# Designing a minibinder against a CopY family regulator

The target, a CopY family transcriptional regulator from Caulobacteraceae (possibly one domain of it): MIETLPRREREVFETLCRLGQASTAAVRDALTDPLSDSAVRTLLKRLEAKKLVERTSGSVWRPAPETGALADSALRRMVDTFFAGSAVTAATALLGMAKTLSPEQAAALRRAIDDADDNASGESKA

The starting binder, 65 residues long: SDEGVSAMREIADGLSENPENRAEAYVAFFQLIRYAMKSGGDKERVKRILRRALERRLREQAREN

The two are predicted to dock like this:
């Protein structure tokens, strides 16, 4: 699915994944190829319709937990084949194999872990 | 031999060093977390394990400064 995204949608999605969670303006400001605020909002809505991103509490966006549902089967096969079905072991191995992480990347990964069970209603303010 | 380890290494490189795979790496990591939450039972335990693994990695890289 990600591989079939139009180029600008892919760029917005990649930027949001790097930021972890961001407003439309923050995504716009972080883009390598500049786009207007309205263009970024349109692209985020298209990504939302494709279930790749979601809004948390209003104007803040994050990658949807179901992103890559089509790629998910390949990932599950890898986990089943090589990690004895233990996704926790696979995710732990992934983190341990990571090389230098920037502070932004570390914050994005930490947020992905903390927000994984998307029932964080209104307590993720600080 | 270790094709699963090689696949995980490519994903890990995308998280930190290989910008061409970064979006796919974040998606894969998020899906592993989601898979772990569905199959691991205790969601808070899974979060704790992953958070500790990330913090351990960050401490290791700080010491290589």
């Amino acid at each position: 699915m990600i591989e079939t995204l139009p180029r600008r949608e892919r760029e917005v999605f990649e930027t949001l994944c790097r930021l972890g969670q961001a407003s439309t303006a923050a995504v716009r400001d972080a883009l390598t190829d500049p786009l207007s605020d309205s263009a970024v909002r349109t692209l985020l809505k298209r990504l939302e319709a494709k279930k790749l991103v979601e809004r948390t509490s209003g104007s803040v966006w994050r990658p949807a937990p179901e992103t890559g549902a089509l790629a998910d089967s390949a990932l599950r096969r890898m986990v089943d084949t090589f990690f004895a079905g233990s996704a926790v072991t696979a995710a732990t191995a992934l983190l341990g194999m990571a090389k230098t992480l920037s502070p932004e990347q570390a914050a994005a990964l930490r947020r992905a872990i903390d927000d994984a069970d998307d029932n964080a209603s209104g307590e993720s303010k600080a | 031999s270790d094709e699963g380890v090689s696949a995980m290494r490519e994903i890990a490189d995308g998280l930190s060093e290989n910008p061409e795979n970064r979006a796919e790496a974040y998606v894969a990591f998020f899906q592993l977390i989601r898979y772990a939450m569905k199959s691991g039972g205790d969601k808070e335990r899974v979060k704790r394990i992953l958070r500790r693994a990330l913090e351990r990695r960050l401490r290791e890289q700080a010491r290589e400064n």

The site is mostly helical. Binder helix 1 lies against target M78, F82 and M97; helix 2 runs from target F13 and C17 across L94 and L109; and helix 3 follows target V88, L95 and I113, beside the charged R110 and D114.

All structures and binding outcomes here are computed predictions, not measurements. Each design is made from, and compared with, the best design so far. Changes always refer to binder residues.

## The central hydrophobic patch and its borders

Problem: In E17D/F29M, the old loop glutamate forms a salt bridge with target K99, and the helix 2 phenylalanine rests on target L94, L95, L109 and I113. Is the binder predicted to become less sticky?

Solution: No, it is predicted to be stickier, and both changes carry forward. M29 trades target I113 for A98, while D17 has no lasting contact. A flexible methionine may fit better among the leucines, but neither change can be credited alone.

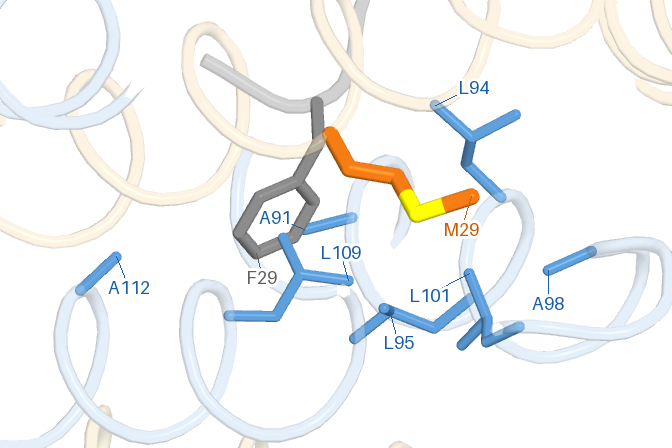
F29M, with the old side chain gray, the new one orange and target residues, including L94, L95, A98 and L109, blue. Dashes in these pictures mark polar contacts in a single prediction; a bond that most other predictions lack is treated as absent in the text.

Problem: Binder G4, in helix 1, only grazes target F82 and F83. Is G4V expected to increase affinity?

Solution: No; a decrease is expected, so glycine stays. Valine reaches target M78 and F82, but binder Q31 loses its hydrogen bond to the target L70 backbone. The added bulk may disturb how the binder sits.

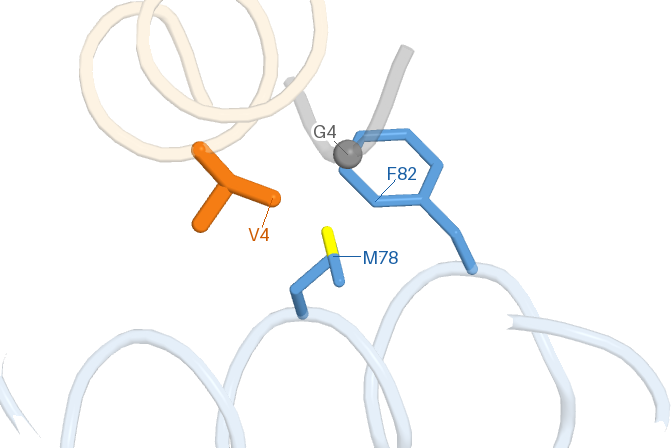
G4V beside target M78 and F82, with the old binder overlaid on the new pose.

## The faces of helices 2 and 3

Problem: Binder E55, in helix 3, forms a salt bridge with target R110. Any predicted binding penalty from E55D?

Solution: None; it's a predicted bonus, and D55 joins the best design so far. The same bridge forms, so the contacts don't explain the gain. Possibly the shorter side chain gives up less freedom when it pairs.

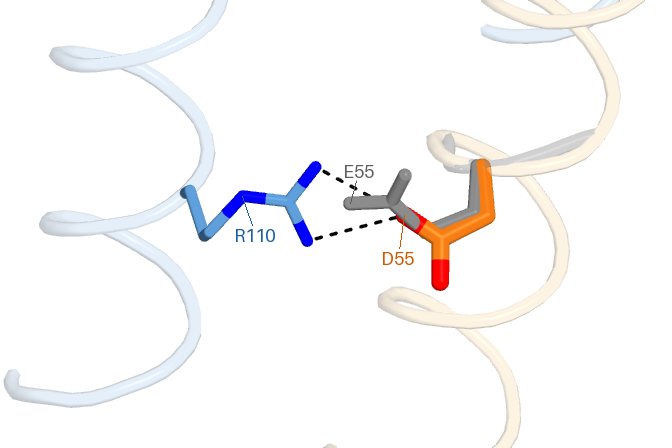
E55D beside target R110.

Problem: Binder Y26, in helix 2, touches target I2, Q105 and L109 and hydrogen-bonds to E14. Binder K47, in helix 3, touches target I113, bonds to the D114 backbone and pairs with D117. Identify the predicted impact of Y26F/K47Y on binding strength.

Solution: Predicted strength falls sharply, and the pair is dropped. The binder shifts, with F26 against target C17, R18, Q105 and L109, and Y47 against target I113, A116 and D117. Both positions lose their polar bonds, a likely cost that cannot be divided between them.

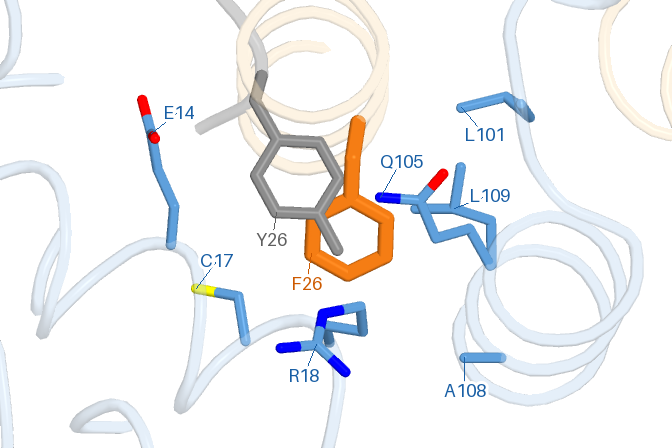
Y26F among target E14, C17, R18, Q105 and L109.

Problem: In helix 3, binder I49 touches target V88, while binder R57 lies along target L95, G96 and A98 and hydrogen-bonds to the A98 backbone. With I49V/R57W, is the modelled binder less sticky?

Solution: Yes, far less sticky in the prediction, so neither is kept. V49 still touches target V88; W57 keeps the backbone bond but packs against target L101 instead. The rigid ring may fit poorly here, though the smaller valine could also contribute.

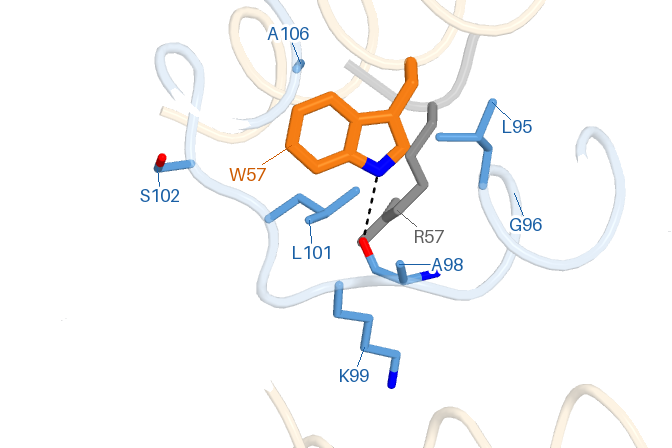
R57W near target L95, G96, A98 and L101.

Problem: Binder F30, in helix 2, nestles among target C17, R18, A108, L109 and A112. Is F30A expected to increase affinity?

Solution: No; a large decrease is expected, and F30 stays. Alanine makes no stable contact. The ring spans two target helices, and removing it probably leaves a cavity.

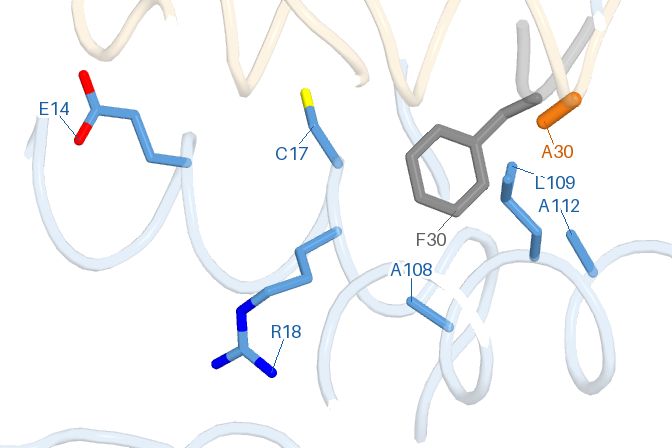
F30A among target C17, R18, A108, L109 and A112.

Problem: Binder R57 runs past target L95 and G96 to bond with the A98 backbone. Any predicted binding penalty from R57Q?

Solution: Yes, a penalty is predicted, so arginine remains. Glutamine keeps the bond and touches target G96 and A98, but misses L95. Tryptophan also kept that bond, which suggests that arginine's long reach or its charge matters too.

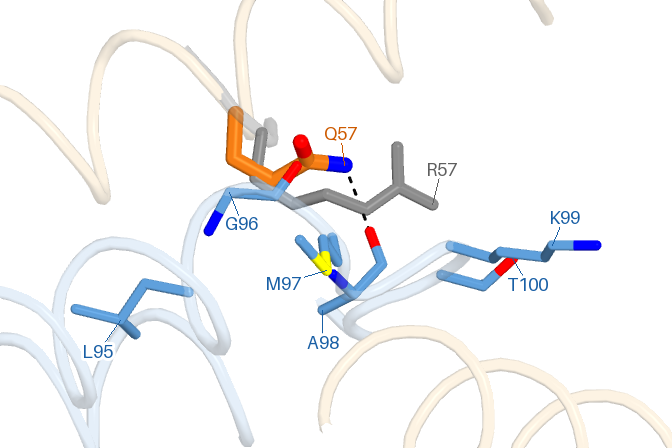
R57Q near target L95, G96 and A98.

## Around target L70 and M78

Problem: Binder M8, in helix 1, contacts target M78, F83, L94 and M97. Identify the predicted impact of M8L on binding strength.

Solution: Predicted strength decreases, and M8 stays. Leucine gains target A93 but loses M78, as does binder I11. A branched side chain may follow this surface less well than an unbranched one.

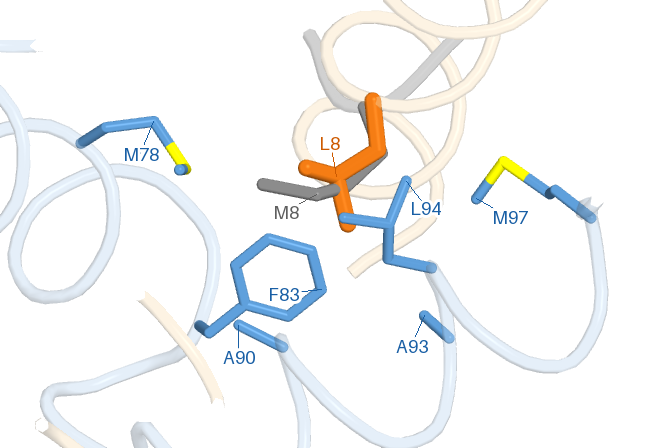
M8L among target M78, F83, A93, L94 and M97.

Problem: Binder L32, in helix 2, sits against target L75, M78, A90, A91 and L94. Does L32F make the modelled binder less sticky?

Solution: No, it is predicted to be about equally sticky, and L32 is retained. The ring adds target L70 and V79 while losing M78, apparently an even trade in a pocket with some room.

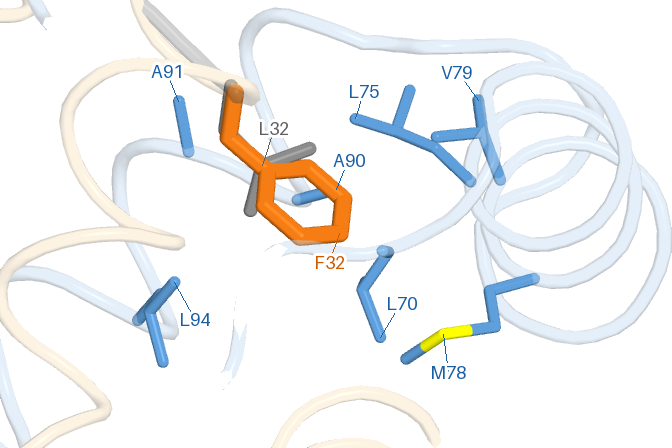
L32F among target L70, L75, M78, V79 and L94.

Problem: Binder Q31, in helix 2, touches target A69 and hydrogen-bonds to the L70 backbone. Is Q31R expected to increase affinity?

Solution: No; a decrease is expected, so Q31 stays. Arginine preserves the bond, but both it and binder V27 lose contact with target A69. The shorter glutamine probably allows a closer fit to this loop.

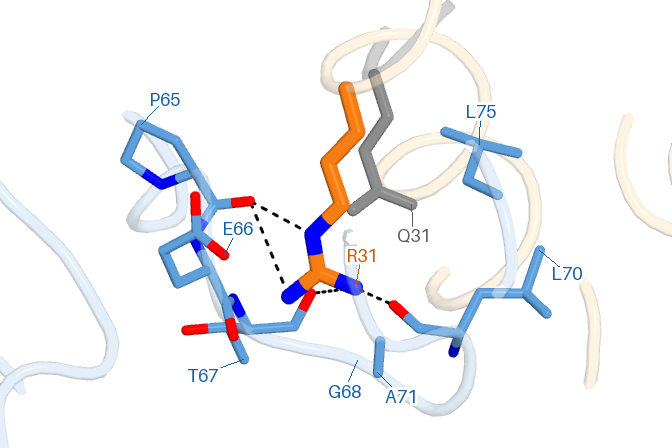
Q31R near target T67, G68, L70 and L75.

Problem: Binder E24, in helix 2, just brushes target T67. Any predicted binding penalty from E24R?

Solution: None; a bonus is predicted, making this the best design so far. Arginine rests on target G68. Binder E3 moves from target F82 to S73 and A74, while binder M8 loses target F83 and L94. The loop contact or the reversed charge may help, but these shifts blur the cause.

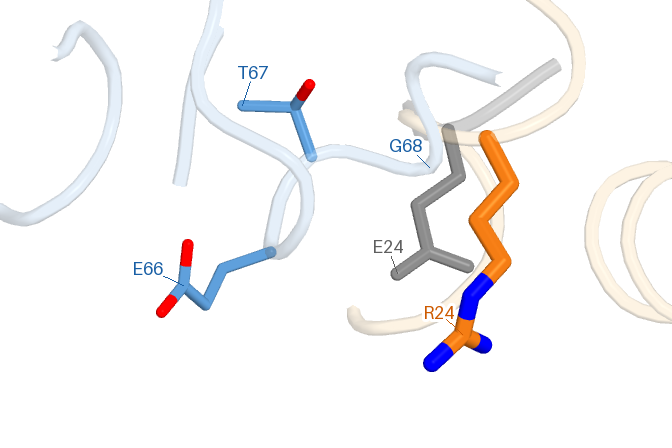
E24R beside target E66, T67 and G68.

## The flanks of the central patch

Problem: Binder V27, in helix 2, is tucked against target F13 and A69. Identify the predicted impact of V27M on binding strength.

Solution: Predicted strength drops steeply, and V27 remains. Methionine keeps target F13 and reaches I2 and C17, but loses A69. It may be too long for a space that suits compact valine.

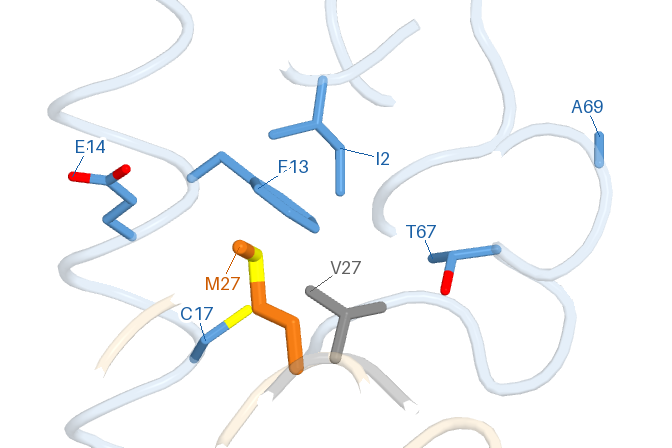
V27M among target I2, F13, C17 and A69.

Problem: Binder L58, in helix 3, touches target L101 and A106. With L58F, is the binder predicted to become less sticky?

Solution: Yes, less sticky by prediction, so leucine stays. Phenylalanine keeps target A106 but exchanges L101 for P103, suggesting that the ring cannot settle where leucine does.

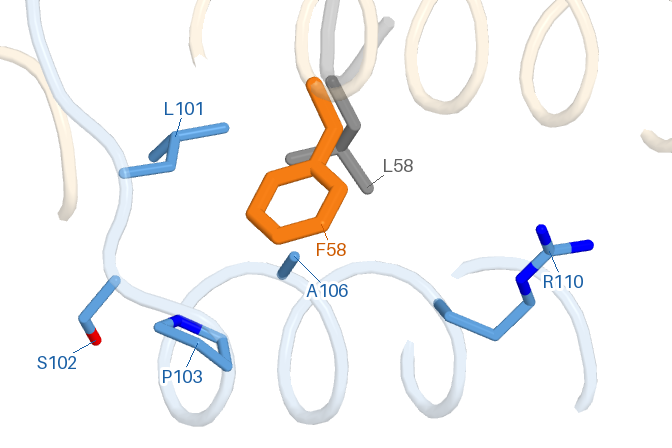
L58F near target L101, P103 and A106.

Problem: Binder A28, in helix 2, scarcely reaches target L94. Is A28L expected to increase affinity?

Solution: No; essentially no change is expected, and A28 is kept. Leucine meets target L70 and L94, while binder A7 loses target L70. The new packing may simply replace the old.

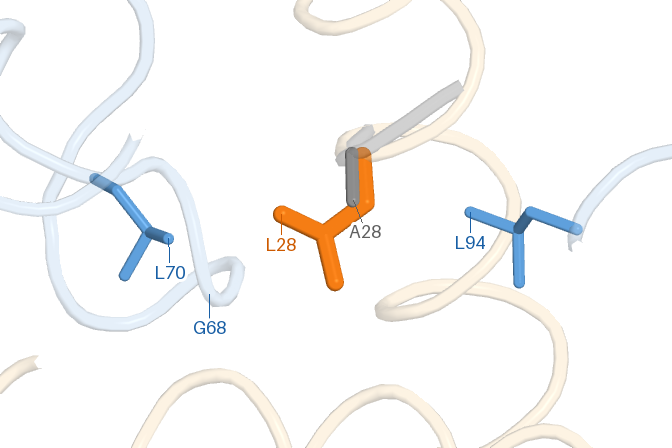
A28L near target G68, L70 and L94.

Problem: Binder L15, in helix 1, leans on target L94 and M97. Any predicted binding penalty from L15Q?

Solution: None is predicted, and no bonus either, so L15 stays. Glutamine only skims target K99, implying that leucine's contacts contribute little. Binder E3 loses its bond to target S73 here and with A28L, so that bond also seems dispensable.

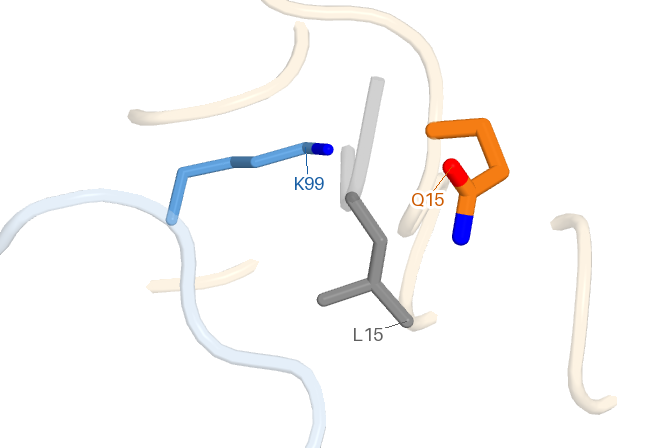
L15Q near target K99, with the old binder overlaid on the new pose.

## The target stretch from A69 to V79

Problem: In helix 2, binder N21 has no lasting target contact, while binder Q31 touches target A69 and L70 and bonds to the L70 backbone. Identify the predicted impact of N21Y/Q31R on binding strength.

Solution: Predicted strength decreases greatly, and both are discarded. Y21 finds no steady partner. R31 keeps the bond and gains a salt bridge to target D72, but loses the loop packing. That loss may again be costly, although the tyrosine's share is unknown.

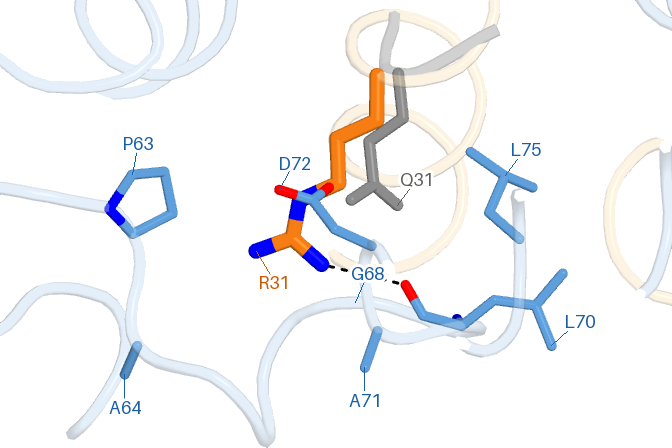
Q31R near target L70, D72 and L75.

Problem: Binder Q31 holds target A69 and L70, and one turn along, binder Y35 covers target L75, R76, V79 and A87. With Q31R/Y35M, is the modelled binder less sticky?

Solution: Yes, it is predicted to be much less sticky, and neither change survives. R31 bonds to the target L70 backbone, pairs with D72 and touches L75, yet again loses A69. M35 retains only target L75 and R76. The salt bridge apparently cannot offset the lost packing, though Y35M is never tested alone.

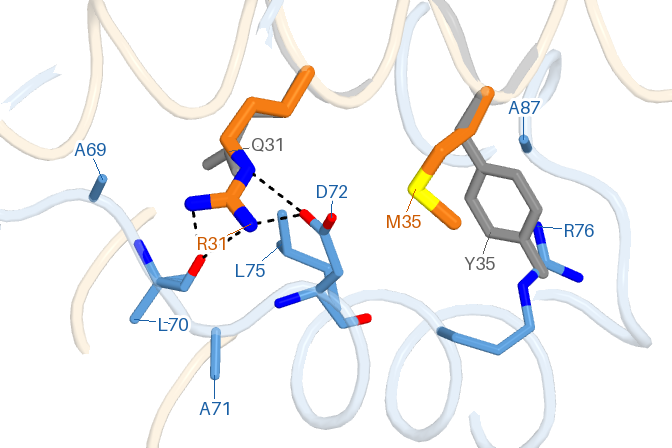
Q31R/Y35M near target A69, L70, D72, L75, R76 and A87.

## The whole interface

The best design overall carries E17D/E24R/F29M/E55D. It is predicted to bind far better than the start, with a confidently modelled interface.

Its sequence: SDEGVSAMREIADGLSDNPENRARAYVAMFQLIRYAMKSGGDKERVKRILRRALDRRLREQAREN

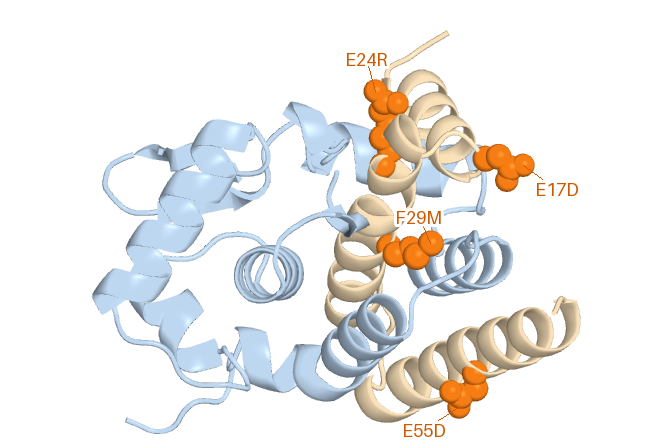
The final complex, with the target pale blue, the binder pale orange and the side chains changed by E17D/E24R/F29M/E55D as orange spheres.

The predictions favor a closely fitted, largely hydrophobic binder helix 2: a large ring at F30, compact V27, and glutamine at 31 against the target's L70 loop. They also favor M29 and the tyrosines at 26 and 35, though that evidence comes from paired changes. Position 32 accepts leucine or phenylalanine.

Elsewhere on the binder, they favor tiny G4, flexible M8 and aliphatic L58, with arginines at 24 and 57 along target loops and a short acid at 55 facing target R110. Binder D17 and K47 are favored only as parts of pairs.

They argue against shrinking binder F30, adding bulk at 4, 27 or 58, replacing R57, or placing arginine at 31. Against this target, a new contact or salt bridge alone is no assurance of stronger predicted binding.